# Shaping a minibinder for a Tetrahymena oxalate/formate antiporter protein

The target is the Tetrahymena thermophila oxalate/formate antiporter protein, or possibly one domain of it: MKKIGNEGASGLNSALANCINLSNLTLNLCFNQIGEVGASGLGSALANCINLSNLTLDLDRNQIGAIGASGLGSALANCINLSNLTLSLSQKQFICFGL

The starting minibinder has 89 residues: MSPFEEVLKILEDVPEEYRDILIILAEVMLIRLRLLGPKAGFSIYPDKDISPEVLEALKKIVKIVLEDAGVSEEDIEKKIKEVEENYLN

A model of the two together, with the target as the first chain:
């Protein structure tokens, strides 16, 4: 599995920050050694996708930790048009509607 | 103690592999209800493979989130039953 780490996640975050018209996004970042900083940066980049309504995010097999999880959650909360969120961590999936 | 600190205490008894996903869900719910008001609503469909102890932790988190938003105890109980029904069905 290719590992992109916090630095690789920052590059992805920069690319996503330019995708303001994106409404549907599926990101599989499993096994990428994303830590606390990478997780928070990813959330901030996703929040810049102001038209995002459907997100599927797979972060299985990363080490985002409690602080990273909190930062990602906080940033996703600012995706005000988000109505469907599918999160996959530890091979478990949680689906939220009506966000 | 803040609602998020209460969530973290609940998670001390939850298997480590579930803690991060429950933290993300809690934070999203807490902040969106504060931003959009208590009628913003959400429905959670937990993975059927989670253990009963994880389901109980999720229910406690939902209660904390809705209490923070000022939702009535009656409506909180309705939402908690909905989460359980979504898990069982």
């Amino acid at each position: 599995m290719k590992k992109i780490g916090n630095e690789g996640a920052s590059g992805l975050n920069s690319a996503l920050a330019n995708c303001i018209n994106l409404s549907n996004l599926t990101l599989n970042l499993c096994f990428n050694q994303i830590g606390e900083v990478g997780a928070s940066g990813l959330g901030s980049a996703l929040a810049n996708c102001i038209n995002l309504s459907n997100l599927t995010l797979d972060l299985d097999r990363n080490q985002i930790g409690a602080i990273g999880a909190s930062g990602l959650g906080s940033a996703l909360a600012n995706c005000i048009n988000l109505s469907n969120l599918t999160l996959s961590l530890s091979q478990k999936q949680f689906i939220c509607f009506g966000l | 103690m803040s609602p998020f600190e209460e969530v973290l205490k609940i998670l001390e008894d939850v298997p480590e592999e579930y803690r991060d996903i429950l933290i993300i869900l809690a934070e999203v719910m807490l902040i969106r209800l504060r931003l959009l008001g208590p009628k913003a609503g959400f429905s959670i469909y937990p993975d059927k493979d989670i253990s009963p102890e994880v389901l109980e932790a999720l229910k406690k988190i939902v209660k904390i989130v809705l209490e923070d938003a000022g939702v009535s105890e009656e409506d909180i109980e309705k939402k908690i039953k909905e989460v359980e029904e979504n898990y069982l069905n």

The binder's second helix lies against a target helix bearing Ala69, Ser70, Gly73 and Ala77, and covers the target's hydrophobic Leu87, Leu89 and Phe94. Alongside, a binder strand pairs with the target's backbone at Ile95 and Phe97.

All structures and outcomes here are computed, with nothing measured at the bench. Each candidate is made from, and compared with, the best design so far.

## 1. What does L35R do in the second helix?

Prediction: The candidate ranks higher, and L35R is kept. Leucine only grazes the target's Ala77 and Asn78, whereas arginine hydrogen-bonds to Asn78 and the Ala77 backbone. A long hydrogen-bond donor seems to suit this polar end of the target helix.

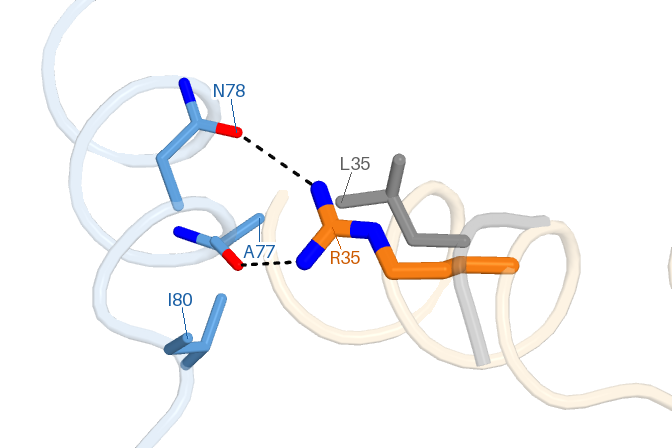
L35R near Ala77, Asn78 and Ile80, with the old side chain gray, the new one orange and target residues blue. Only one of the repeated predictions is pictured each time, with dashes for its possible hydrogen bonds; the description keeps to bonds found in a majority of the models.

## 2. How does Y45A/D49S fare in the strand and following loop?

Prediction: It ranks better, so both mutations stay. Ala45 gives up tyrosine's packing against the target's Ile95 and Phe97 but keeps the backbone bond to Ile95. Ser49 hydrogen-bonds to target Lys92, which aspartate simply rested against. Either mutation could account for the gain.

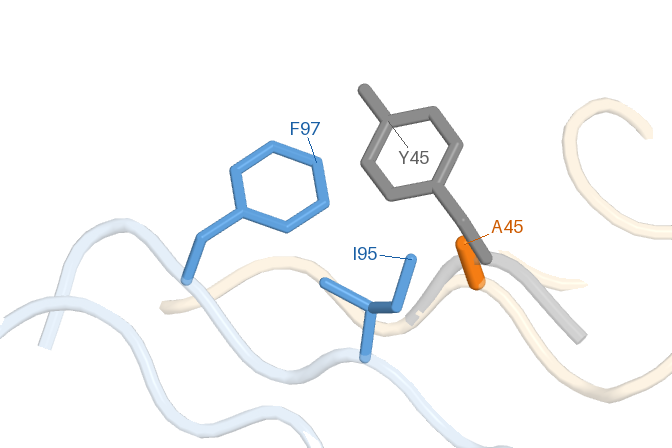
Y45A beside target Ile95 and Phe97.

## 3. Does D13G matter in the first helix?

Prediction: The ranking is about the same, and Asp13 stays. Neither residue makes lasting contact with the target, which may be why the swap matters so little.

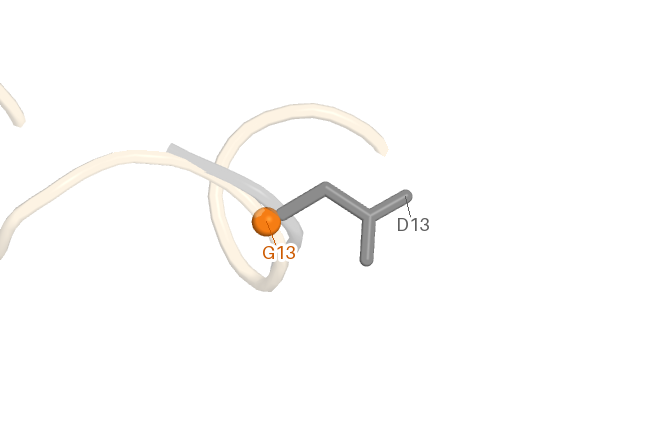
D13G, with no target residue close enough to draw.

## 4. What follows from Y18V in the second helix?

Prediction: This candidate ranks roughly level and is set aside. Tyrosine leans on the target's Lys92, while the smaller valine meets Leu89. Other contacts appear, but binder Ile21 and Leu25 lose target Phe94, so gains and losses may cancel.

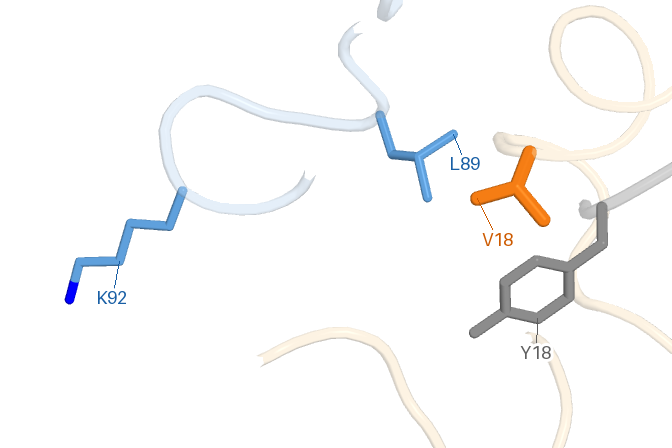
Y18V with target Leu89 and Lys92.

## 5. What about A40Y in the loop before the strand?

Prediction: The rank hardly moves, so Ala40 remains. Tyrosine reaches the target's Gly98, where alanine has no steady partner. Contacts elsewhere come and go, with no apparent net benefit.

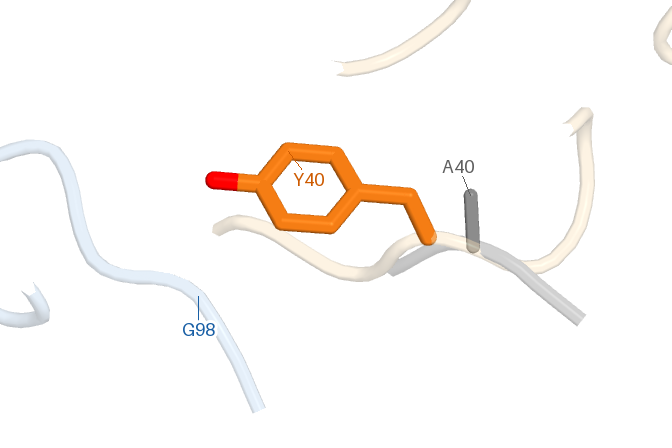
A40Y next to target Gly98.

## 6. Where does I24A/I31N take the second helix?

Prediction: The pair ranks higher and is carried forward. Ala24 still touches the target's Ala69 but no longer reaches Leu87. Asn31 just brushes target Ser74 and Ala77, where isoleucine packed.

Meanwhile, binder Tyr18 and Ile44 gain contact with target Phe94. Less bulk may let the helix settle differently, though neither mutation is tested alone.

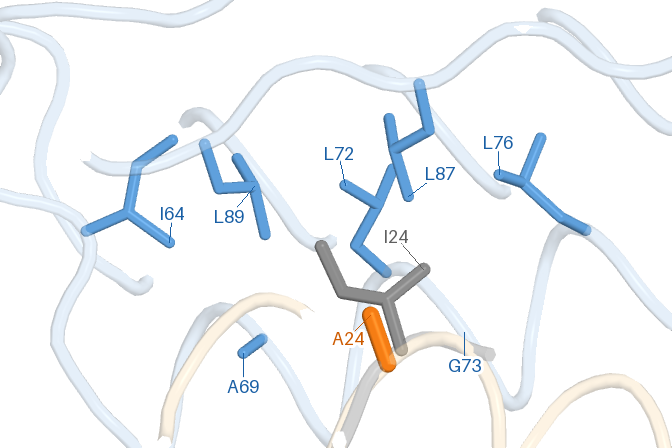
I24A among target residues including Ala69, Gly73 and Leu87.

## 7. What happens with E17Y/I21Q, early in that helix?

Prediction: It ranks far lower and is dropped. Ile21 nestles against the target's Leu87, Leu89 and Phe94, and glutamine trades that packing for hydrogen bonds to the two leucines' backbones. Tyr17 loses glutamate's contact with target Lys92 and scarcely reaches Ser90. A polar amide on a hydrophobic patch is a plausible cost, but Tyr17 may contribute.

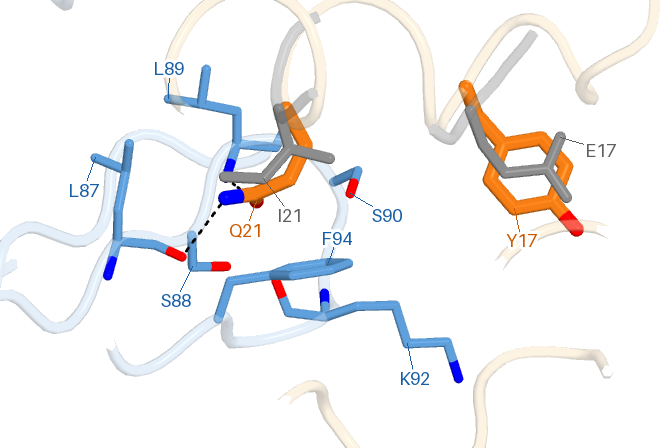
I21Q and E17Y with target residues including Leu87, Leu89, Lys92 and Phe94.

## 8. How does I21A/R32K compare along the same helix?

Prediction: This pair ranks far worse and is not kept. Lys32 preserves arginine's contact with target Leu99 and its bonds to the Cys79 and Leu82 backbones. Ala21 loses target Leu87, while binder Tyr18 and Ile44 come off Phe94. That suggests thinner hydrophobic packing is responsible, without clearing R32K.

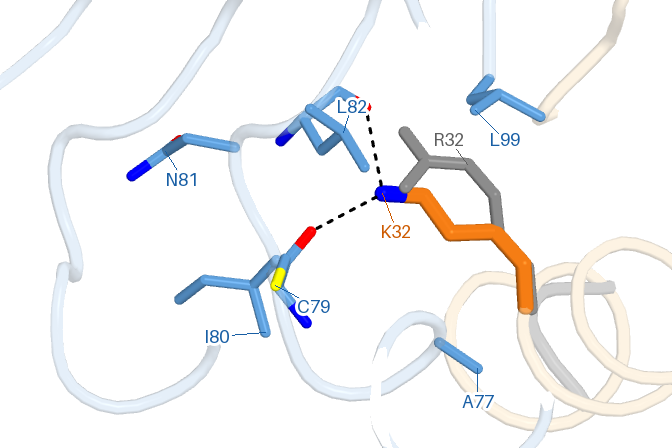
R32K near target residues including Cys79, Leu82 and Leu99.

## 9. What does V28E do in the middle of the helix?

Prediction: V28E ranks better and joins the best design so far. Valine touches only the target's Gly73, while glutamate extends to Leu76 and Ala77 too, so its reach may matter more than its charge.

Binder Phe42 also gains a backbone bond to target Gly98. Binder Arg32 loses its bonds to Cys79 and Leu82, and Arg35 shifts from Asn78 to the Ala77 backbone.

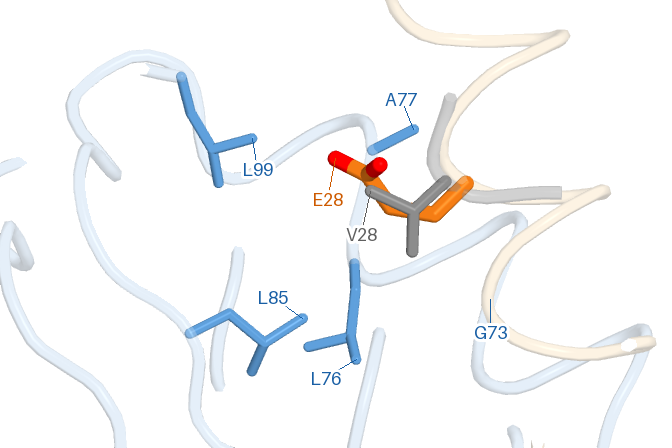
V28E facing target residues including Gly73, Leu76 and Ala77.

## 10. What comes of E27M/N31I, one helical turn apart?

Prediction: The candidate ranks far lower and is discarded. Glu27 hydrogen-bonds to the target's Ser70, and Asn31 now rests on Ser74. The variant cannot be placed reliably, so its contacts are unknown. Earlier designs accommodate Ile31, which casts suspicion on losing the polar Glu27, although the surroundings have since changed.

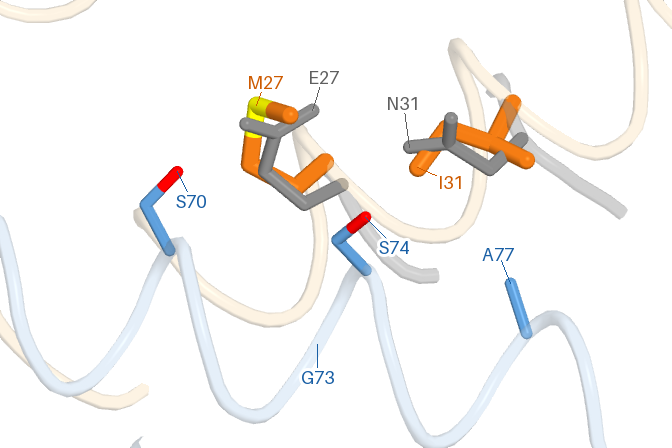
E27M and N31I with target Ser70, Gly73, Ser74 and Ala77.

## 11. How does the second helix take E17I/L22I?

Prediction: It ranks far worse, and neither mutation stays. Glu17 lies against the target's Lys92 and Leu22 against Phe94, but the variant has no trustworthy placement to compare. Isoleucine branches close to the backbone and might fit either spot poorly.

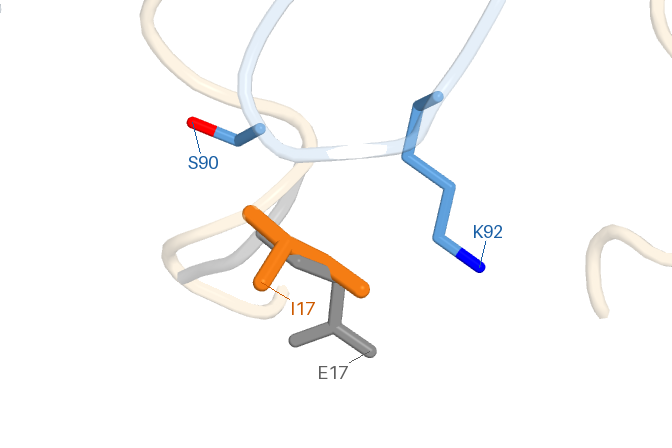
E17I laid onto the earlier design's pose, near target Ser90 and Lys92.

## 12. What does I21K do by itself?

Prediction: The design ranks far lower, so Ile21 stays. Here isoleucine contacts the target's Leu87, Leu89, Lys92 and Phe94, and with lysine the binder's position becomes uncertain. Burying a positive charge among hydrophobic groups, next to another lysine, is probably costly. The glutamine and alanine candidates also fit a need for hydrophobic bulk here.

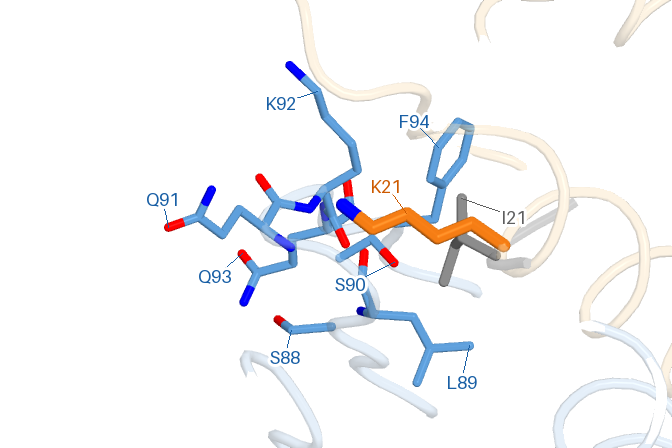
I21K laid onto the earlier design's pose, near target residues including Leu89, Lys92 and Phe94.

## 13. How does A40Y fare in the current design?

Prediction: This time it ranks lower, and Ala40 is retained. Neither loop residue holds a steady target contact, and binder Arg32 and Arg35 actually gain hydrogen bonds. The contacts do not explain the decline.

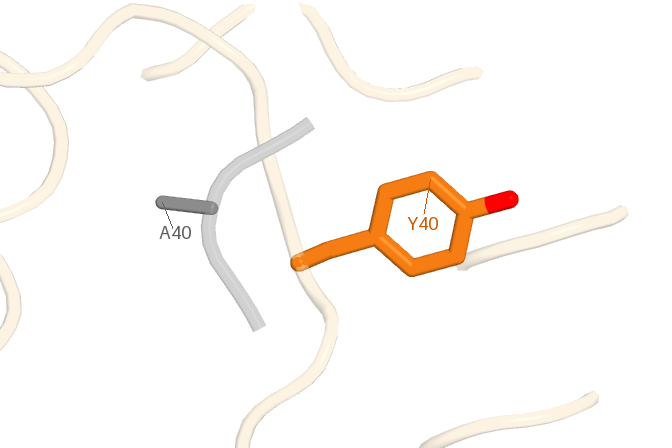
A40Y, with no target residue near enough to show.

## 14. What is the effect of L58F in the third helix?

Prediction: L58F ranks worse and is left out. Leucine hardly reaches the target's Phe94, while phenylalanine packs against it. Binder Ile44 loses its own contact with Phe94, so the larger ring may disturb an existing fit.

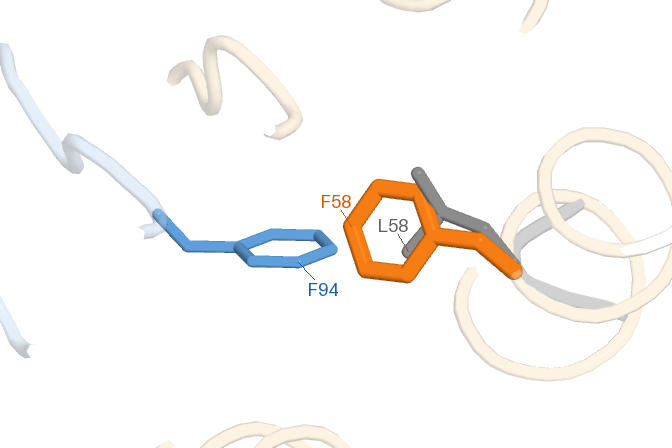
L58F beside target Phe94.

## 15. What about F42N, just before the strand?

Prediction: It ranks far lower, and Phe42 remains. The backbone bond to the target's Gly98 disappears, leaving asparagine skimming Phe97, Gly98 and Leu99. The phenylalanine ring may help hold the binder's backbone in position for pairing.

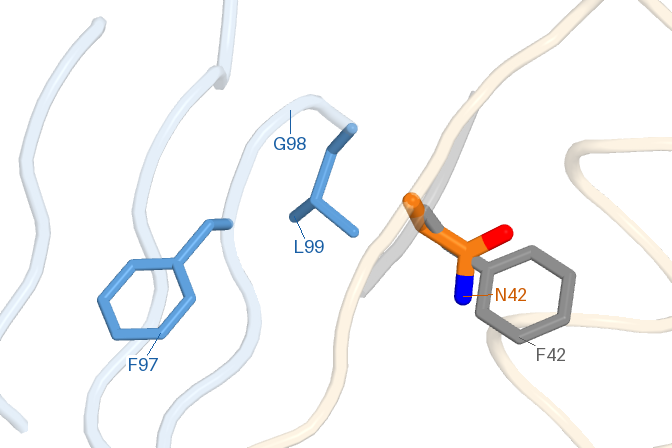
F42N near target Phe97, Gly98 and Leu99.

## 16. Where does E17D/D20F, early in the second helix, rank?

Prediction: The pair ranks far worse and is not adopted. Asp17 keeps glutamate's contact with target Lys92 and adds a salt bridge. Phe20 touches target Gly65 and Ala66 but cannot make aspartate's hydrogen bond to the Ala66 backbone, and binder Phe42 loses its bond to Gly98. These losses may outweigh the salt bridge, though the two mutations' effects cannot be separated.

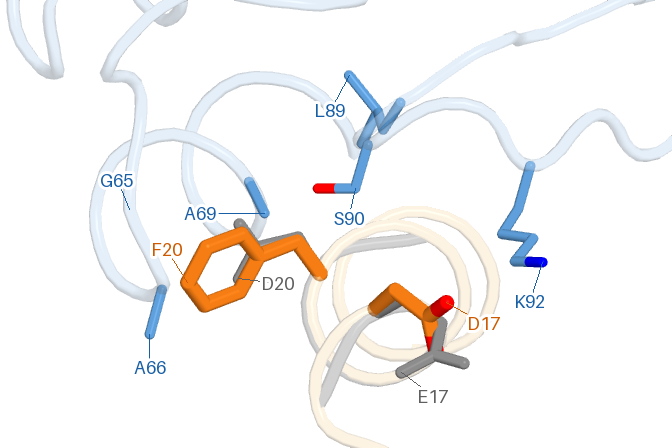
D20F and E17D with target residues including Gly65, Ala66 and Lys92.

## What this target wants from a binder

The best design overall carries I24A/V28E/I31N/L35R/Y45A/D49S and ranks far better than the start, with a confidently predicted interface.

Its sequence is: MSPFEEVLKILEDVPEEYRDILIALAEEMLNRLRRLGPKAGFSIAPDKSISPEVLEALKKIVKIVLEDAGVSEEDIEKKIKEVEENYLN

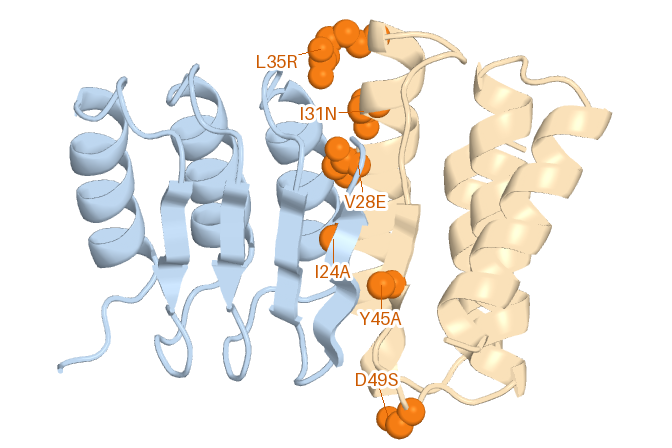
The final complex, with the target pale blue, the binder pale orange and side chains that differ from the start as orange spheres.

The predictions favor hydrophobic cover for the target's Leu87, Leu89 and Phe94. Binder Ile21 is central, with Tyr18, Leu22, Leu25, Ile44 and Pro46 gathered around Phe94. They also favor backbone pairing through binder positions 42, 43, 45 and 47, where alanine suffices at 45 but phenylalanine is much preferred to asparagine at 42.

Along the target helix, the favored binder side chains are mostly polar: long ones at Glu28 and Arg35, and hydrogen-bond acceptors at Asp20 and Glu27. The evidence for those acceptors comes only from paired mutations, as it does for Glu17, Ala24, Asn31, Ala45 and Ser49.

The predictions argue against lysine at binder position 21, and probably against small or polar residues there too. Extra aromatic bulk at 40 or 58 is also disfavored in this design. An added contact does not by itself earn a higher rank, particularly when existing packing or backbone pairing is lost.